# Designing an antibody Fv against ThiS

Our target is the sulfur carrier protein ThiS from Capsulimonas: MKIIVNGDERACDEGATIGSFLEGRNLPSKMVVVEYNGEILRRELYGETSLSEGDVLEIVQMMAGG

We start from this Fv, with each chain numbered sequentially: VH: EVQLVQSGAEVKKPGESLKISCKGSGYTLIYDNIGWVRQMPGKGLEWMGIIFLLKGLIRYSPSFQGQVTISADKSISTAYLQWSSLKASDTAMYYCARKGKGLFILDFWGQGTLVTVSS VL: DIVMTQSPDSLAVSLGERATINCKSSQSLEDLLIFLLLLAWYQQKPGQPPKLLIYWATNRFSGVPDRFSGSGSGTDFTLTISSLQAEDVAVYYCQQAFGRPRTFGQGTKVEIK

Backbone model:
Amino acid sequence: MKIIVNGDERACDEGATIGSFLEGRNLPSKMVVVEYNGEILRRELYGETSLSEGDVLEIVQMMAGG
Amino acid sequence: EVQLVQSGAEVKKPGESLKISCKGSGYTLIYDNIGWVRQMPGKGLEWMGIIFLLKGLIRYSPSFQGQVTISADKSISTAYLQWSSLKASDTAMYYCARKGKGLFILDFWGQGTLVTVSS
Amino acid sequence: DIVMTQSPDSLAVSLGERATINCKSSQSLEDLLIFLLLLAWYQQKPGQPPKLLIYWATNRFSGVPDRFSGSGSGTDFTLTISSLQAEDVAVYYCQQAFGRPRTFGQGTKVEIK
Repeated sequence: MKIIVNGDERACDEGATIGSFLEGRNLPSKMVVVEYNGEILRRELYGETSLSEGDVLEIVQMMAGG
Repeated sequence: EVQLVQSGAEVKKPGESLKISCKGSGYTLIYDNIGWVRQMPGKGLEWMGIIFLLKGLIRYSPSFQGQVTISADKSISTAYLQWSSLKASDTAMYYCARKGKGLFILDFWGQGTLVTVSS
Repeated sequence: DIVMTQSPDSLAVSLGERATINCKSSQSLEDLLIFLLLLAWYQQKPGQPPKLLIYWATNRFSGVPDRFSGSGSGTDFTLTISSLQAEDVAVYYCQQAFGRPRTFGQGTKVEIK
């Protein structure tokens, strides 16, 4: 299925969650902020938030030491 | 550089409807989140709400829920702000602004649309 | 709503001197689960739309002169203009994007003394 990540189309697996998507891209959940369809998603919800066709993510990776 | 172009100034009477527009200059807004901000004469900035053009997801500030309609036409990459019945208190400058990709905040603003509502 | 309160409401500063604008939020903009301070500063010159100066409390936006800097955390944030120039005469707004709805401070007018 396809989703929008930081304005670009990205492929992801059927049944993927925010958590599994981040793991697949080597993005530690402790080092990112995710906005899911216009709402900042609390990190505790990453593993239980399923992705659907056309979902819109904005992901910001924190710099080391920042 | 991103430029947002808004429709021209409007002079209206109470009770009239109005739809103002916001469009990208030379690029498509379909992947953008467009917010609307009101500035009443001599006053500060007020957040009205935002639309994700691609998904048509709209979130209003509580003060503006039911007072205006935010919408988009994806086929022409245009965001809209609309009143069904204008009041004199709707007299203000209205800005559209893009939420910056990966920034979570507004990075580029339209030039503004002045709406004047008077008898 | 998160209330953003700026101080002072207006400020007169001599050319080349430091201008300091404060912004306080009614609740912390910090969350142990979110590392970003979702606080922005905007400049609005007379007759112009607002322009982004500072994002994430401390980061200068592209094209913003080095004399502008942002600082702060929790509930207390500061915009500093290290050496005021004539073109810096404007109203400055802080905005939080942490809570919903997003909210602006009431603005601080900066003038040449």

Every structure and binding effect here is a computer prediction, not a measurement.

## Design 1

We begin with VL L33→D, in CDR-L1, and the Fv is predicted to bind better. The starting design has no reliable placement on ThiS, but this one does. The aspartate forms a salt bridge and a backbone hydrogen bond with target R43, which probably outweigh the like charge of nearby target E44. This becomes the current lead.

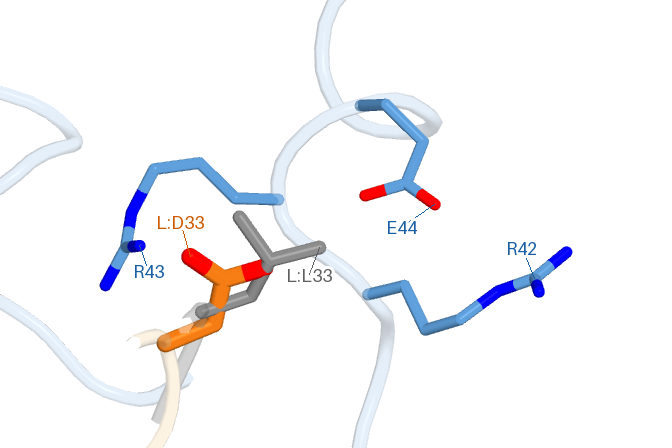
VL L33→D, with the old side chain gray, the new one orange, and target R42, R43 and E44 blue. In every panel, a dashed line is a polar contact in that particular model; the discussion ignores those that don't recur across predictions.

## Design 2

In the same loop, VL F35→K and VL L36→M are together predicted to bind worse. In the current lead, the phenylalanine lies against target M31, V32, V33 and M62, and the leucine against target V33 and V60. After the substitutions, the placement is uncertain. A charge on this hydrophobic patch is the likelier cause, though methionine may contribute. We keep neither.

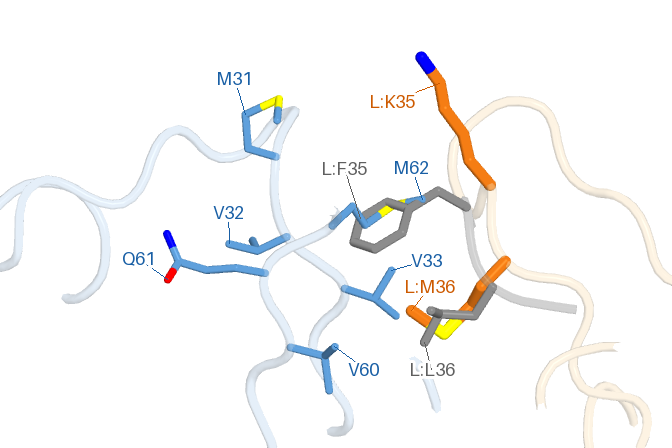
VL F35→K and L36→M with target M31, V32, V33, V60 and M62.

## Design 3

With VH K99→E and VL L32→I, predicted binding is far worse, so the current lead stands. The CDR-H3 lysine forms a salt bridge with target E35, while the CDR-L1 leucine only grazes target R43. The variant has no dependable pose, plausibly because glutamate turns attraction into repulsion.

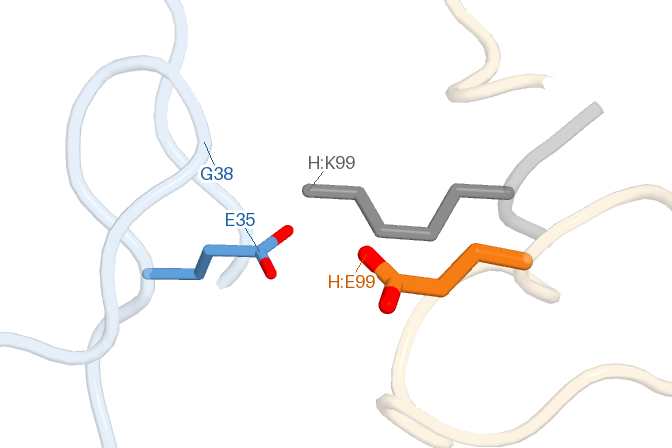
VH K99→E near target E35 and G38.

## Design 4

Next come VH F104→L and VL F98→Y, a pair predicted to bind better. In CDR-H3, leucine keeps the phenylalanine's contacts with target E35 and V60 and trades target V33 for E58. In CDR-L3, tyrosine brushes target R42, where phenylalanine had no lasting contact.

Elsewhere, VH Y31 gains target G7 and E9, VH F52 gains target G38, and VL R100 loses its salt bridge to target E39. We cannot credit either substitution alone, and both go forward.

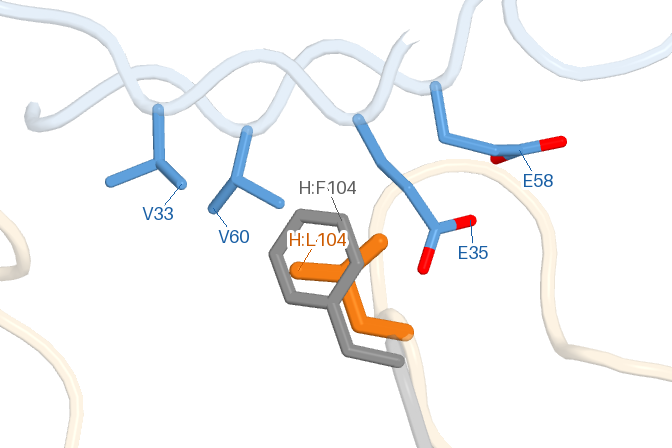
VH F104→L among target V33, E35, E58 and V60.

## Design 5

Combining VH L104→N with VL R100→E gives far worse predicted binding. The leucine rests on target E35, E58 and V60, while the CDR-L3 arginine now pairs with target E35 and hydrogen-bonds to the backbone of target G38. Without them, no convincing pose emerges. Lost hydrophobic contact and charge repulsion could both matter, and we drop the pair.

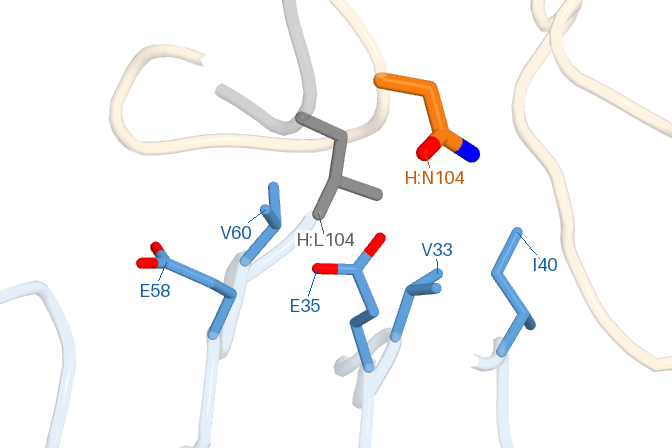
VH L104→N with target V33, E35, I40, E58 and V60.

## Design 6

The design with VH L104→R and VL D33→Y is predicted to bind far worse, and it cannot be placed reliably. Arginine brings a charge to where leucine meets target V60. Tyrosine replaces an aspartate that, in the current lead, salt-bridges to target R42 and makes a backbone hydrogen bond with target R43. Either could be responsible, and neither stays.

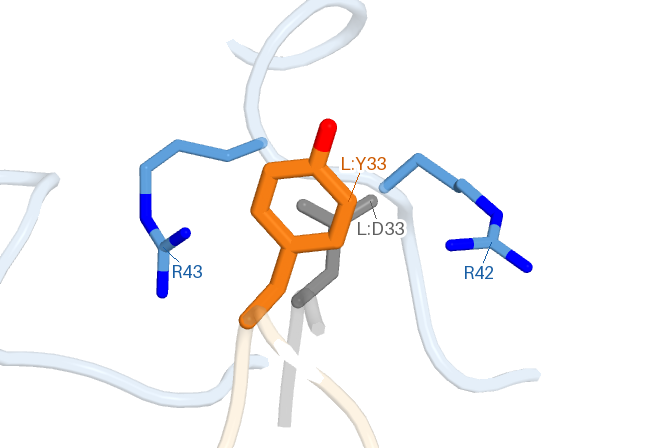
VL D33→Y beside target R42 and R43.

## Design 7

Turning to CDR-H2, we try VH K55→R and VH L57→E, and the prediction is for worse binding. Arginine preserves the lysine's salt bridge to target D55 and contact with target N37, but loses target G54. Glutamate only skims that asparagine, which leucine sat against.

VH F52 and L104 also lose contacts, so looser packing may outweigh a restored salt bridge between VL R100 and target E39. The current lead is unchanged.

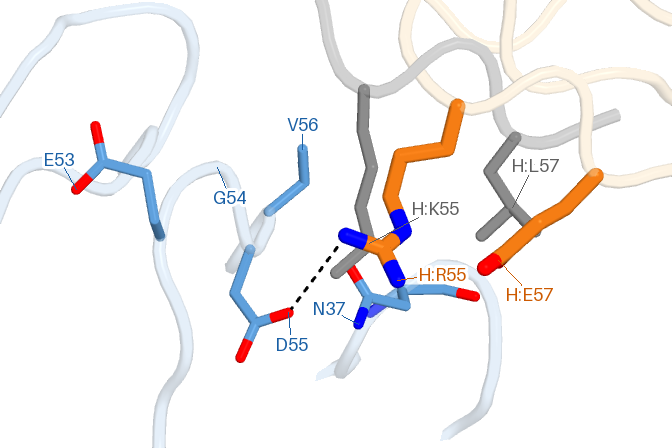
VH K55→R and L57→E with target N37, G54, D55 and V56.

## Design 8

On its own, VH K99→R is predicted to bind better, and it joins the current lead. Both residues form a salt bridge with target E35, but arginine's longer reach and broader charged group may suit it better. The surroundings shift too: VH L57 meets target V56 and VL R100 meets target E39, while VH Y31 leaves target I4, G7 and E9.

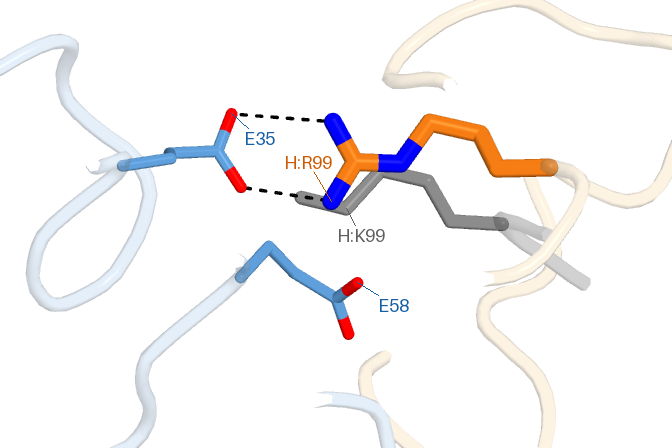
VH K99→R near target E35 and E58.

## Design 9

Predicted binding gets worse with VH L54→T and VH R59→D, both in CDR-H2. Threonine keeps the leucine's contact with target I4 and adds target V56. Aspartate loses the arginine's hydrogen bond to the backbone of target N37. Although VH Y31 regains contacts, VH F52 and L57 come away from target V56. These losses may explain the result, and we discard both substitutions.

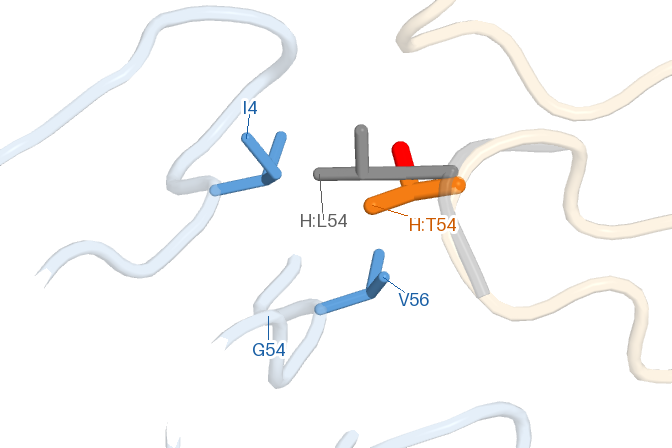
VH L54→T with target I4, G54 and V56, the old binder overlaid on the new pose.

## Design 10

Now take VH F52→Y with VL L37→F: this design is predicted to bind better. The CDR-H2 ring stays against target V56 and gives up target G38, and as tyrosine it both touches and hydrogen-bonds to target E35. VL position 37 makes no persistent target contact with either residue. The hydroxyl is therefore the likelier explanation, although it is not tested alone. We carry both forward.

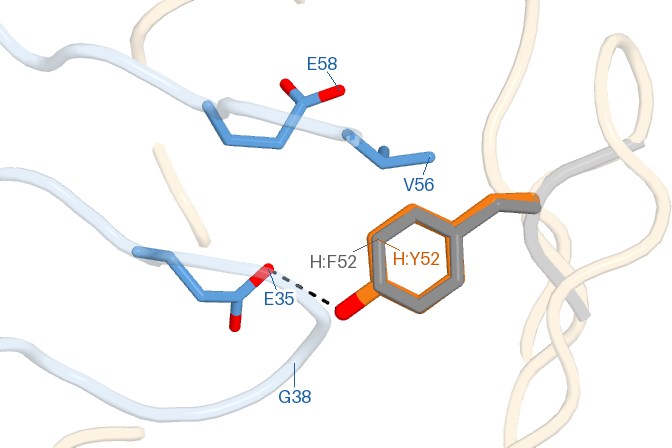
VH F52→Y among target E35, G38, V56 and E58.

## Design 11

A single substitution in CDR-H3, VH G100→N, is predicted to bind far worse. Neither residue holds a contact with ThiS, and VH K101 even gains a salt bridge to target D8, so the contacts do not explain this. Perhaps the loop needs glycine's backbone freedom. The glycine stays.

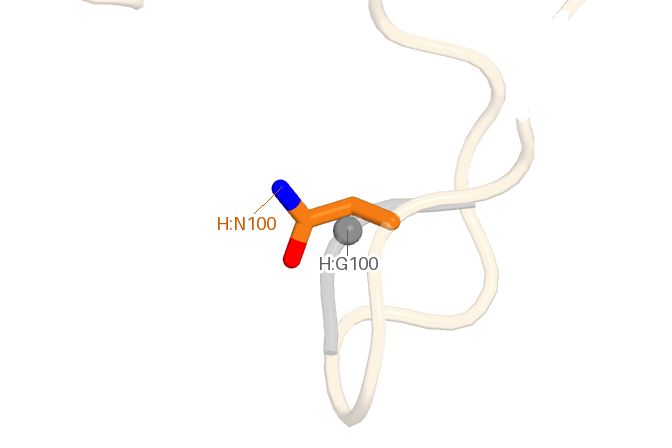
VH G100→N, with no target residue close enough to draw.

## Design 12

For VH L54→I with VL E30→D, the computed binding is worse. Isoleucine touches target I4 as leucine does, and neither CDR-L1 acid engages ThiS steadily. VH Y52 gains target G38 while VH K55 loses target G54, which offers no clear cause. We stay with the current lead.

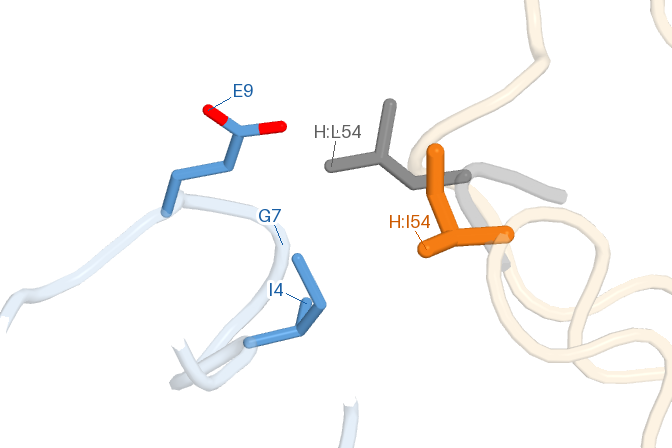
VH L54→I beside target I4, G7 and E9.

## Design 13

Pair VH L54→I with VL R100→H, and the Fv is again predicted to bind worse. Isoleucine still meets target I4, but histidine loses the arginine's packing and salt bridge with target E39. That loss may matter, though we cannot separate it from the VH substitution. Neither is retained.

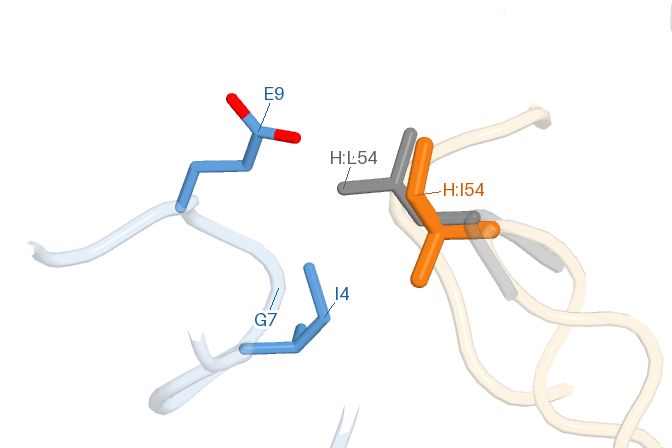
VH L54→I in this design, with target I4, G7 and E9.

## Design 14

VH L104→K leads to far worse predicted binding. Leucine lies against target E35 and V60, whereas lysine leaves no trustworthy pose, despite that nearby acid. Together with the asparagine and arginine designs, this suggests that the position needs a nonpolar side chain. We keep leucine.

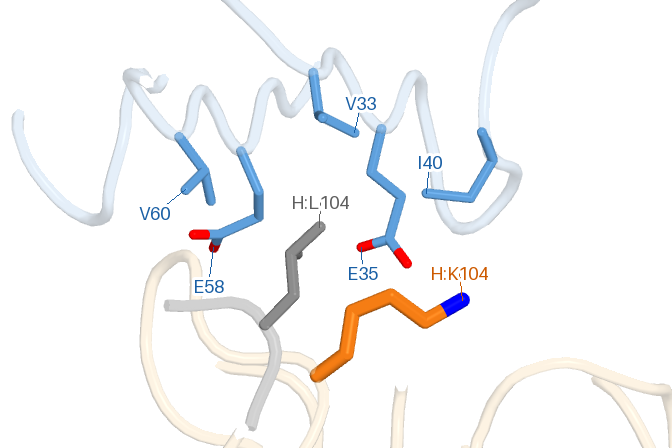
VH L104→K with target V33, E35, I40, E58 and V60.

## Design 15

With VH G102→S, also in CDR-H3, the design is predicted to bind worse. Glycine lightly touches target N6, I59 and V60, while serine hydrogen-bonds to the asparagine alone. Even a small side chain may disturb the loop's fit, so the new bond need not be a net gain. We set it aside.

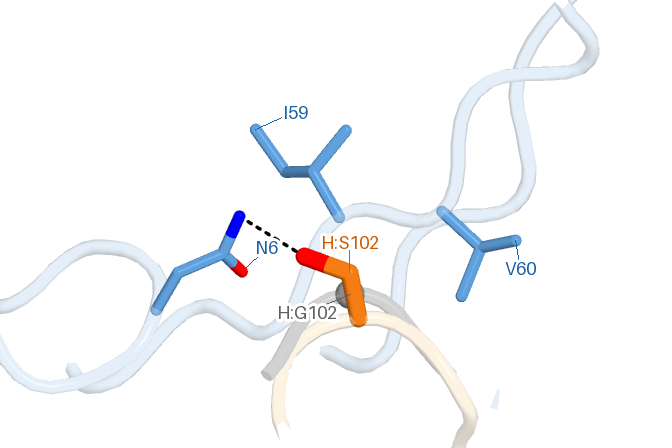
VH G102→S near target N6, I59 and V60.

## Design 16

Here is VH L54→I by itself, and predicted binding is worse, so leucine remains. The contact with target I4 persists, while VH Y52 gains target G38 and VL D31 gains target V33. None of this explains the decline, though isoleucine's branching may fit less well. It also means that we cannot blame designs 12 and 13 on their VL substitutions.

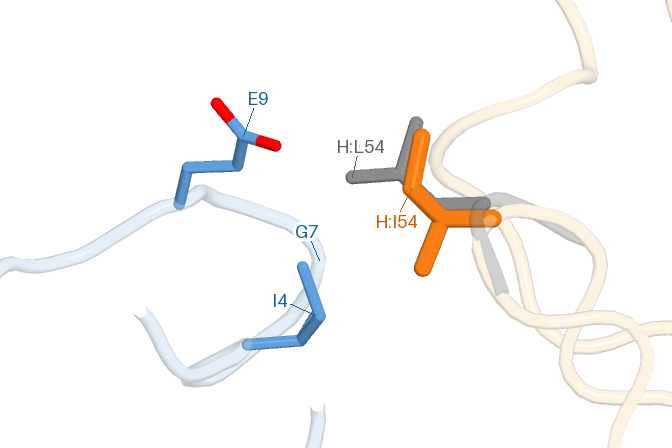
VH L54→I alone, with target I4, G7 and E9.

## What ThiS wants from a binder

Design 10 is the best overall, carrying VH F52→Y, K99→R and F104→L with VL L33→D, L37→F and F98→Y. It is predicted to bind far better than the start, with moderate confidence in its interface.

Its sequence is: VH: EVQLVQSGAEVKKPGESLKISCKGSGYTLIYDNIGWVRQMPGKGLEWMGIIYLLKGLIRYSPSFQGQVTISADKSISTAYLQWSSLKASDTAMYYCARRGKGLLILDFWGQGTLVTVSS VL: DIVMTQSPDSLAVSLGERATINCKSSQSLEDLDIFLFLLAWYQQKPGQPPKLLIYWATNRFSGVPDRFSGSGSGTDFTLTISSLQAEDVAVYYCQQAYGRPRTFGQGTKVEIK

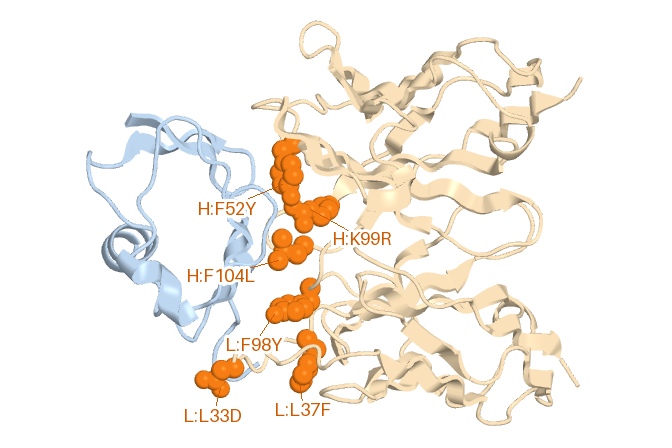
The final complex, with ThiS pale blue, the Fv pale orange, and side chains that differ from the start as orange spheres.

The predictions favor positive charges and hydrogen-bond donors facing the target's acids. VH R99, VH Y52 and VL R102 converge on target E35, while VL R100 pairs with target E39 and VH N33 hydrogen-bonds to target E58. Near target R42 and R43, they prefer aspartate to leucine at VL position 33, although it is not among the final model's main contacts.

They also favor nonpolar cover for the hydrophobic surface. VH L104, VL L36 and VL W56 meet target V60, VL I34 meets target V33, and VL L38 and Y98 meet target I40. In CDR-H2, VH L54 and L57 cover target I4 and V56 respectively.

Finally, the predictions argue against polar or charged residues at VH position 104, isoleucine at VH position 54, and replacing VH G100 or G102. On the evidence of paired substitutions only, they also disfavor acids at VH positions 57, 59 and 99 or VL position 100, and lysine in place of VL F35.